Substitutions in a nanobody against a Serendipita BTB domain-containing protein

The target is a BTB domain-containing protein from Serendipita.

Target sequence: MSVDEYTIIADQDRFVITKDQLLSDPGNYFATYFLGDFEEAKSGAKELILHKEPLIIRLIQAHLRGYDVIPIPDSIVPSYMTKDGATQNLLKDAQYFGLTMLEDKIIAHLESQEVDPLPKATRSYKLAVSWE

Starting nanobody, numbered sequentially along the chain: QVQLQESGGGLVQAGGSLRLSCAASGRYSSINAMGWFRQAPGKEREFVATVDRIFGRTVYADFVKGRFTLSRDNAKNMVYLQMNSLKPEDTAVYYCGAFRGFVPRGGPEDVDYWGQGTQVTVSS

Predicted complex (target, then binder):
Amino acid sequence: MSVDEYTIIADQDRFVITKDQLLSDPGNYFATYFLGDFEEAKSGAKELILHKEPLIIRLIQAHLRGYDVIPIPDSIVPSYMTKDGATQNLLKDAQYFGLTMLEDKIIAHLESQEVDPLPKATRSYKLAVSWE
Amino acid sequence: QVQLQESGGGLVQAGGSLRLSCAASGRYSSINAMGWFRQAPGKEREFVATVDRIFGRTVYADFVKGRFTLSRDNAKNMVYLQMNSLKPEDTAVYYCGAFRGFVPRGGPEDVDYWGQGTQVTVSS
């Protein structure tokens, strides 16, 4: 029995995701790209090259495989980035890629850490609402 | 929160045209698809058309293909529904809907944010 596999390539790193994994967070960009009516899916594309930080793609892959990726472990955060920064970057990319289940998990985590929680609309990563 | 404001509804004779507009505003996350639904009296809200943010794909319900055209202006966070050759059966409240995800063909239950709606009435 063959397994349908798809690869995201960020820099030199390859991240394999199965069809079932792509569908685990419904409506996301990768499922739409590989499996939807989009031209690349109709032509049978199996690979997608992205100019995104490999750590972020690794965390997305783990999420689609069913693992809890929040909180992000300190040990995997690059030295040029803080844990808080990595969490905010993952949130921005979860929103950009339409990974709504991951988005909701990150927001719930951030709200659980606040001594005096702020409304989501006041966070810096949400200063603009647009199609852009 | 994302807020959606529709405009452009009104009364028109059969065969006429209307252009609906929807503006998205607020301080919330990216919206990855927007579109239109409609609800006639006594009926369930039904899908009309959607467009996604990145791929630019437009999807139309079978009953509106060829008569309605959905377009977007990402710089203004606007979507427009040009409705031509209107029929009395097009009479409904038209709602703008927005999705955080890219799968815009879902039913009304998949919409993350709704506008207040704009009435379109097509007289015979």
């Amino acid at each position: 029995m063959s397994v349908d596999e798809y690869t995201i390539i960020a820099d030199q790193d390859r991240f394999v995701i199965t069809k079932d994994q792509l569908l685990s967070d419904p409506g996301n960009y990768f499922a739409t790209y590989f499996l939807g009516d989009f031209e690349e899916a109709k032509s049978g594309a199996k690979e997608l090259i992205l100019h995104k930080e490999p750590l972020i793609i690794r965390l997305i892959q783990a999420h689609l495989r069913g693992y809890d990726v929040i909180p992000i472990p300190d040990s995997i955060v690059p030295s040029y980035m803080t844990k808080d920064g990595a969490t905010q970057n993952l949130l921005k990319d979860a929103q950009y890629f339409g990974l709504t289940m991951l988005e909701d998990k990150i927001i719930a985590h951030l709200e659980s850490q606040e001594v005096d929680p702020l409304p989501k609309a006041t966070r810096s990563y949400k200063l603009a609402v647009s199609w852009e | 929160q994302v807020q959606l404001q529709e405009s452009g509804g009104g009364l028109v004779q059969a065969g006429g045209s209307l252009r609906l507009s929807c503006a998205a505003s607020g301080r919330y996350s990216s919206i990855n698809a927007m579109g239109w639904f409609r609800q006639a009296p006594g009926k369930e809200r039904e899908f009309v058309a959607t467009v996604d943010r990145i791929f630019g794909r437009t999807v139309y319900a079978d009953f509106v293909k060829g008569r309605f055209t959905l377009s977007r202006d990402n710089a203004k966070n606007m979507v427009y529904l040009q409705m031509n050759s209107l029929k009395p059966e097009d009479t409904a409240v038209y709602y703008c809907g927005a999705f955080r995800g890219f799968v815009p063909r879902g039913g009304p239950e998949d919409v993350d944010y709704w506008g207040q709606g704009t009435q379109v009435t097509v007289s015979s």

Every structure and binding outcome here comes from computation, not from experiment.

Trial 1 put threonine in place of the binder's Ser30 in CDR1 and leucine in place of Phe102 in CDR3. Predicted engagement fell sharply, leaving no reliable pose. Ser30 had only grazed target Gln95, but Phe102 had packed against target Tyr29, Thr32, Phe97 and Gly98 and formed a backbone hydrogen bond with Gly27. Losing that ring is the likelier cause, though the pairing prevents certainty.

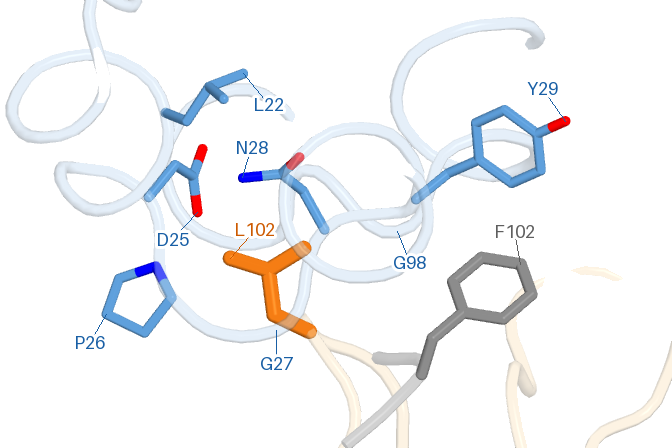
Leucine at binder position 102, overlaid on the earlier pose near target Gly27, Tyr29 and Gly98, with the old side chain gray, the new orange and target residues blue. In every panel, a dashed line is a polar contact in that particular model; a bond that most other predictions lack is treated as absent in the text.

Trial 2 used glutamine in place of the binder's Arg27 (CDR1) and serine in place of Asp52 (CDR2). The pair made the modelled binder far less sticky, with no dependable placement. Neither original residue had touched the target steadily, so the contacts offer no explanation.

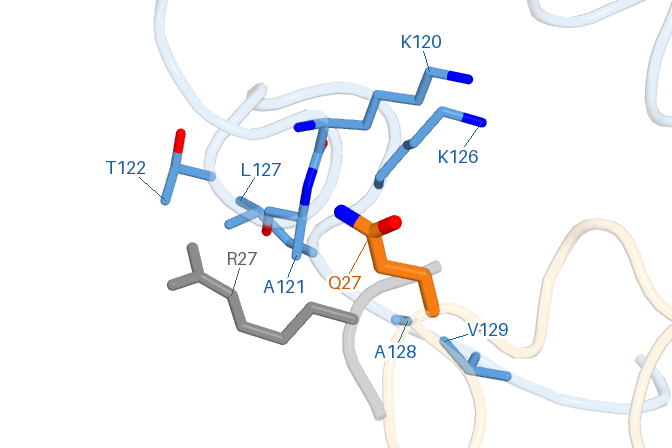
Glutamine at binder position 27, overlaid on the earlier pose near target Lys126 and Leu127.

Trial 3 tested glycine in place of Ala33 in CDR1. The model estimated that this greatly diminished binding and found no trustworthy pose. Ala33 had no steady target contact, so perhaps glycine loosened the loop.

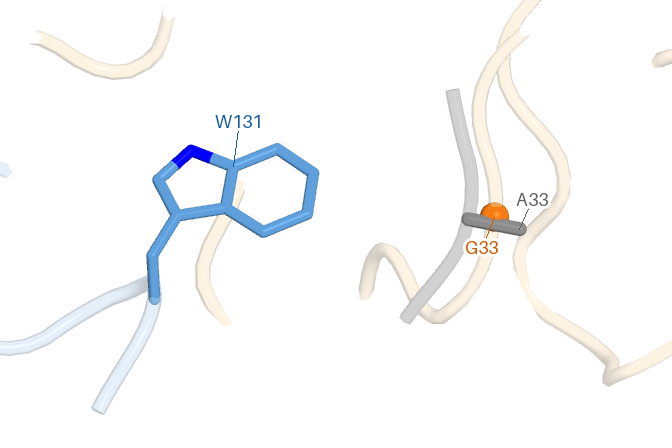
Glycine at binder position 33, with target Trp131.

Trial 4 combined asparagine in place of the binder's Ser29 (CDR1) with arginine in place of Phe102. Computed engagement was much reduced, and the pose became uncertain. Ser29 had merely brushed target Gln95, while a charged arginine probably suited Phe102's largely aromatic surroundings poorly.

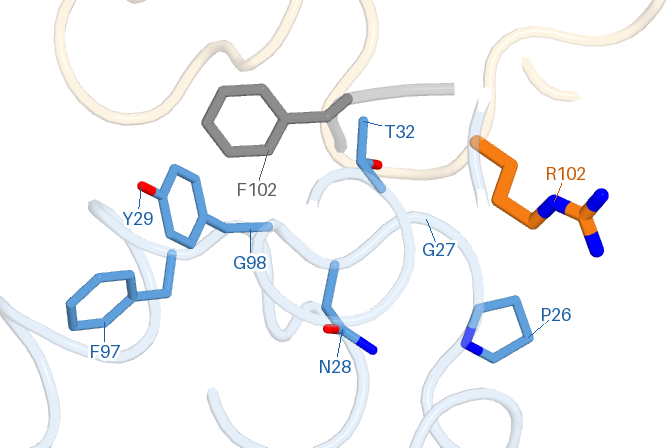
Arginine at binder position 102, overlaid on the earlier pose near target Tyr29, Thr32 and Phe97.

Trial 5 put proline in place of the binder's Ser29 and tyrosine in place of Phe102. The binder was predicted to be about as sticky as the starting design, which was retained. In a shifted pose, tyrosine kept phenylalanine's contacts except target Thr32 and added a hydrogen bond to the backbone of target Tyr96. Proline made no steady contact. The site seemed to accept another aromatic ring.

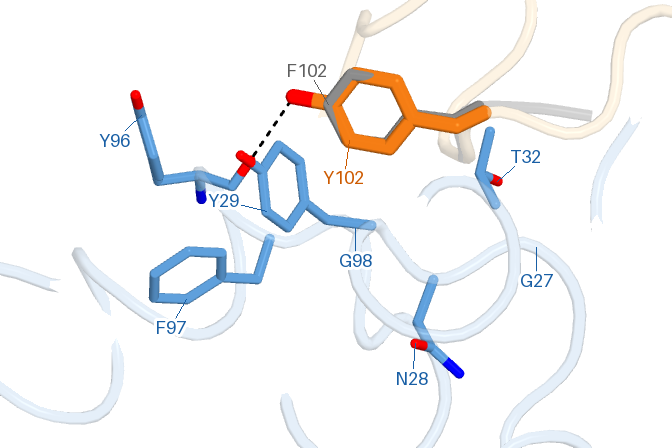
Tyrosine at binder position 102, with target Gly27, Tyr29, Tyr96 and Phe97.

Trial 6 used serine in place of the binder's Phe55 (CDR2) and leucine in place of Arg100 (CDR3). Estimated binding dropped steeply, without a reliable pose. Phe55 had rested against target Tyr29, Thr32, Tyr33 and Phe38. Arg100 had packed against target Thr100 and Glu103 and formed salt bridges with Glu103 and Asp104. Losing either the ring or the charge could have been responsible.

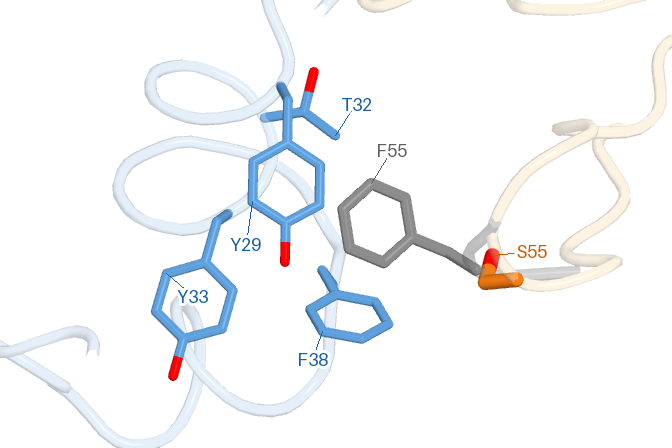
Serine at binder position 55, overlaid on the earlier pose near target Tyr29, Tyr33 and Phe38.

Trial 7 paired phenylalanine in place of the binder's Val51 (CDR2) with methionine in place of Arg100. Predicted engagement was far below the best design so far, with no convincing placement. Methionine is long like arginine but cannot form salt bridges. Val51 had no steady target contact, though added bulk there might have disturbed the nanobody itself.

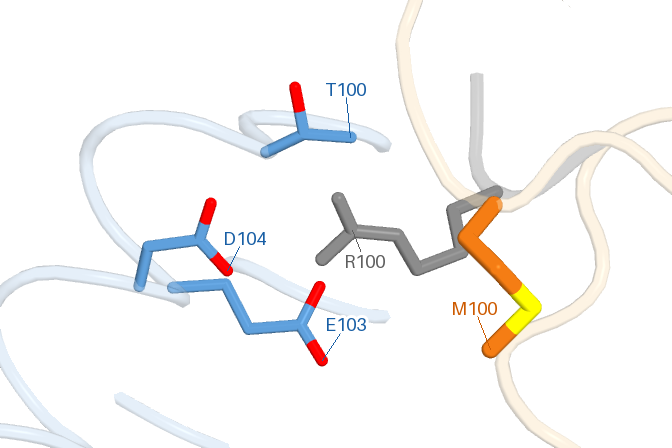
Methionine at binder position 100, overlaid on the earlier pose near target Thr100, Glu103 and Asp104.

Trial 8 put tryptophan in place of the binder's Phe55 and glycine in place of Arg100. These left the modelled binder much less sticky and its pose unresolved. Glycine removed the side chain that had reached the target's acidic pair, so tryptophan could not be judged separately.

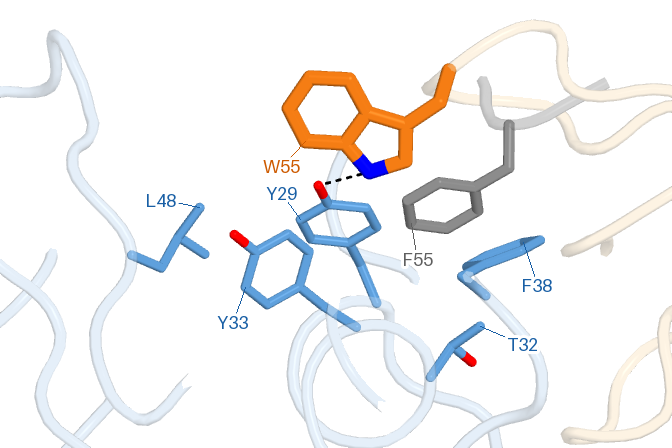
Tryptophan at binder position 55, with target Tyr29, Tyr33 and Phe38.

Trial 9 combined asparagine in place of the binder's Asp52 with tryptophan in place of Phe55. The model estimated a large loss of binding and gave no dependable pose. Arg100 was intact this time, suggesting that tryptophan was too bulky for Phe55's site, although the substitution at the noncontacting Asp52 could also have mattered.

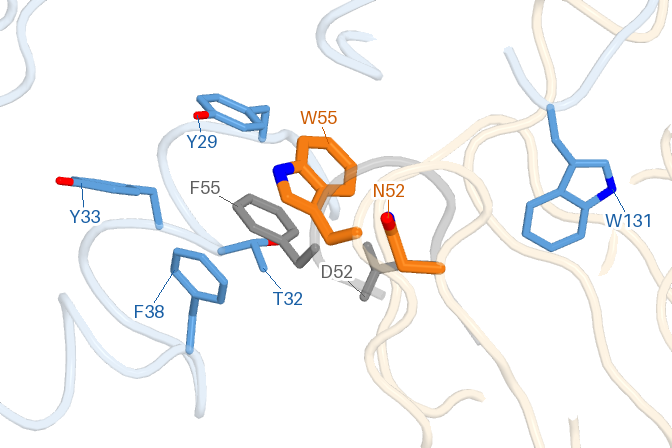
Asparagine at binder position 52 and tryptophan at 55, overlaid on the earlier pose near target Tyr33 and Phe38.

Trial 10 used histidine in place of the binder's Arg100 and glutamine in place of Gly101. Computed engagement was greatly reduced, with no settled pose. Histidine, shorter and mostly neutral, probably could not replace the salt bridges. Glutamine may also have crowded the spot where Gly101 had skimmed target Gly27, Gly98 and Thr100.

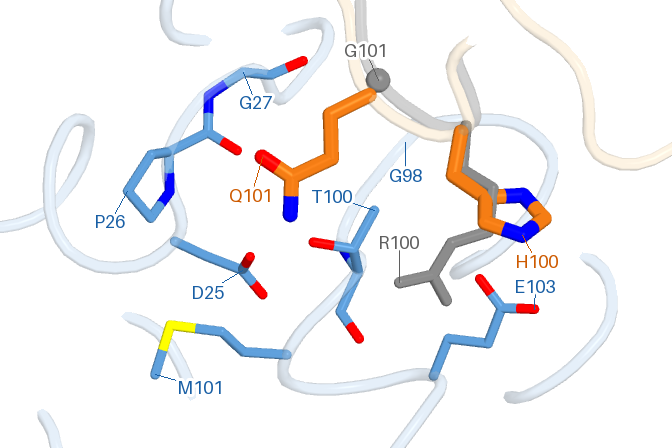
Histidine at binder position 100 and glutamine at 101, overlaid on the earlier pose near target Gly27, Thr100 and Glu103.

Trial 11 tested leucine in place of the binder's Asp52. This made the binder stickier in the prediction, and it became the best design so far. Aspartate had made no steady contact, whereas leucine packed against Phe38 in a target loop. A nonpolar side chain plausibly suited that ring better than a charged one.

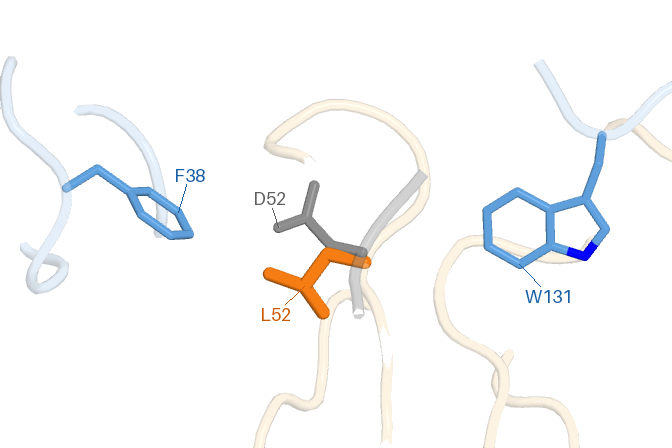
Leucine at binder position 52, with target Phe38 and Trp131.

Trial 12, built on the Leu52 design, put asparagine in place of Arg100 and serine in place of Gly101. Estimated binding diminished. Asparagine lost the salt bridges, serine packed against target Gly27, and the pose shifted. The binder's Asn32 lost its hydrogen bond to the backbone of target Gln95, and Phe55 left target Thr32 and Tyr33. New packing from the binder's Leu52, Val59 and Pro104 apparently did not compensate.

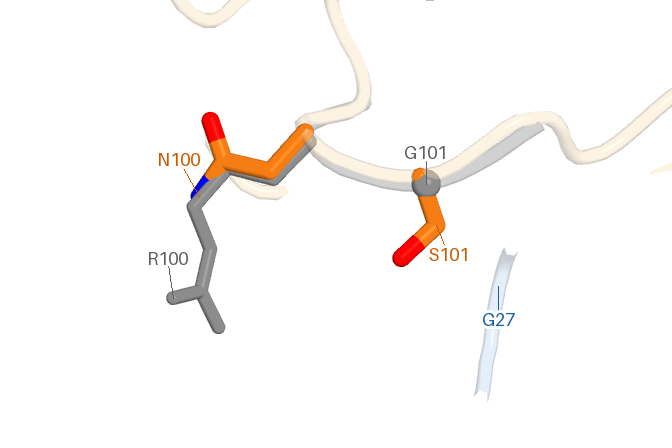
Asparagine at binder position 100 and serine at 101 near target Gly27, with the old binder overlaid on the new pose.

Trial 13 used aspartate in place of the binder's Ser30 and threonine in place of Asn32, both in CDR1. Predicted engagement fell far below the best design so far, with no reliable pose. Threonine may have been too short to keep Asn32's bond to target Gln95. Ser30 had also grazed target Glu103, which could repel an aspartate.

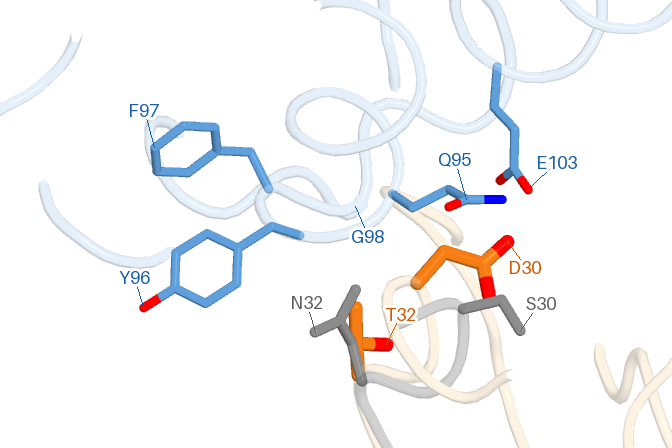
Aspartate at binder position 30 and threonine at 32, overlaid on the earlier pose near target Gln95 and Glu103.

Trial 14 paired threonine in place of the binder's Ala33 with tyrosine in place of Phe102. The modelled binder became stickier, and both substitutions were carried forward. Tyrosine preserved the ring's contacts and again hydrogen bonded to the backbone of target Tyr96. The pose shifted, and the binder's Arg53 lost its own hydrogen bond and packing with Tyr96. Thr33 made no steady contact, but since tyrosine had brought no gain alongside proline in trial 5, it cannot take sole credit.

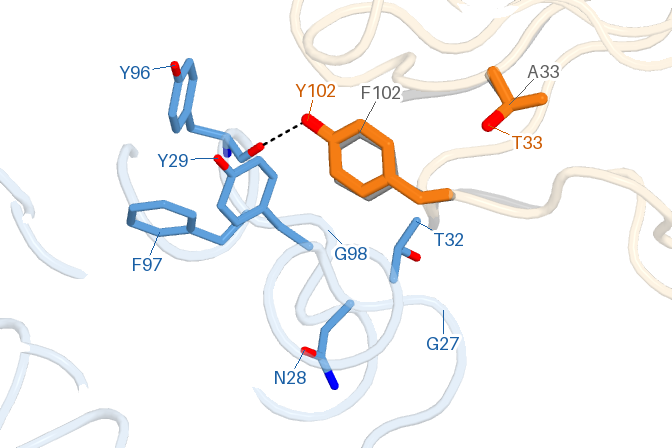
Threonine at binder position 33 and tyrosine at 102, with target Tyr29, Tyr96 and Phe97.

Trial 15 put aspartate in place of the binder's Gly56 (CDR2) and leucine in place of Phe99 (CDR3). The model estimated that binding improved, and both were kept. Neither position touched the target steadily, before or after. However, the binder's Tyr102 gained packing and a backbone hydrogen bond with target Thr32, and Pro104 gained packing against target Phe38, suggesting an indirect effect on loop shape.

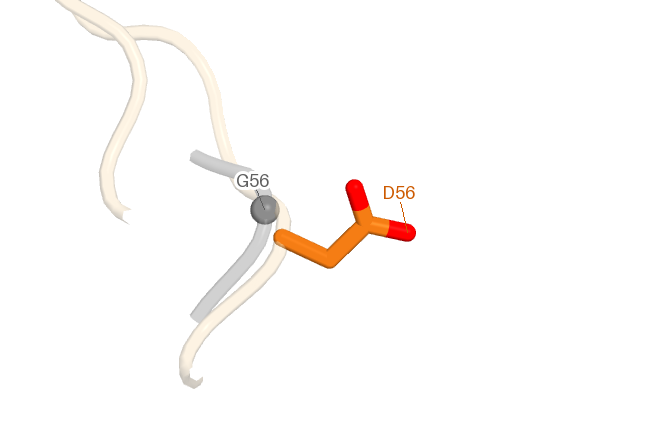
Aspartate at binder position 56, with no target residue close enough to draw.

Trial 16 tested leucine in place of the binder's Ser29. Computed engagement was reduced relative to the best design so far. Neither side chain made steady contact. Elsewhere, the binder's Arg27 gained a salt bridge with target Glu114, and Tyr28 packed against target Leu91 and Ile107. Meanwhile the binder's Val59 left target Phe38, and Tyr102 lost its hydrogen bond to target Thr32, losses that may have outweighed the gains.

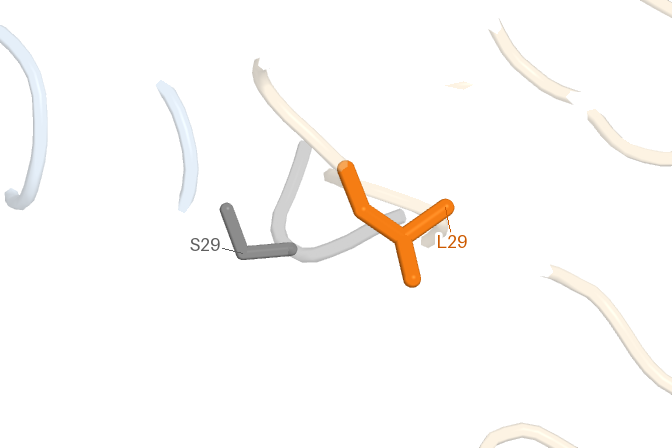
Leucine at binder position 29, with the old binder overlaid on the new pose and no target residue close enough to draw.

Trial 17 tested phenylalanine in place of the binder's Arg53 in CDR2. The binder was predicted to be about equally sticky, and arginine stayed. By then it only brushed target Gln95 and Tyr96, so there was probably little to lose. Phenylalanine made no steady contact, and Tyr102 stopped packing against target Thr32.

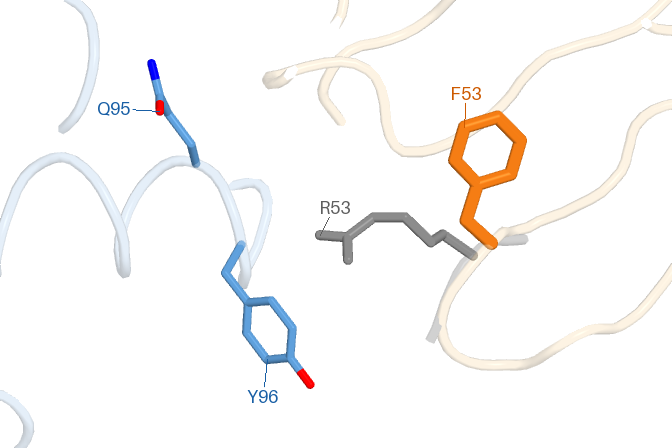
Phenylalanine at binder position 53, with target Gln95 and Tyr96.

The overall best design came from trial 15 and carried Thr33, Leu52, Asp56, Leu99 and Tyr102. It was predicted to bind far better than the start, with a confidently modelled interface.

Final sequence: QVQLQESGGGLVQAGGSLRLSCAASGRYSSINTMGWFRQAPGKEREFVATVLRIFDRTVYADFVKGRFTLSRDNAKNMVYLQMNSLKPEDTAVYYCGALRGYVPRGGPEDVDYWGQGTQVTVSS

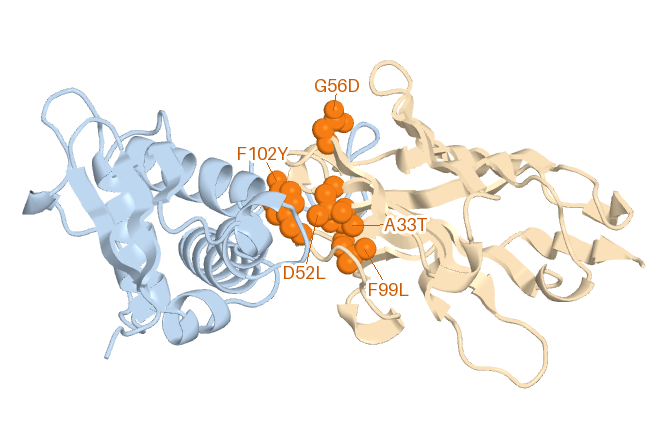
The final complex, with the target pale blue, the binder pale orange and side chains that differ from the start as orange spheres.

The predictions favor covering the target's aromatic patch of Tyr29, Tyr33, Phe38 and Tyr96 with nonpolar CDR2 side chains: Leu52, Ile54, Phe55 and Val59. The binder's Arg57 and Pro104 also pack against target Phe38, and Arg57 pairs with target Glu40. Binder position 102 appears to need an aromatic ring against target Tyr29, Thr32, Phe97 and Gly98, with tyrosine adding a bond to the Tyr96 backbone. The predictions also favor arginine at binder position 100 for target Glu103 and Asp104, and asparagine at 32 for the backbone of target Gln95.

They disfavor removing the charge at binder position 100, a nonaromatic residue at 102, serine or tryptophan at 55, and enlarging Gly101, although all that evidence came from paired substitutions. Glycine at binder position 33 and leucine at 29 each lowered predicted binding alone, so even positions without steady target contacts deserve care.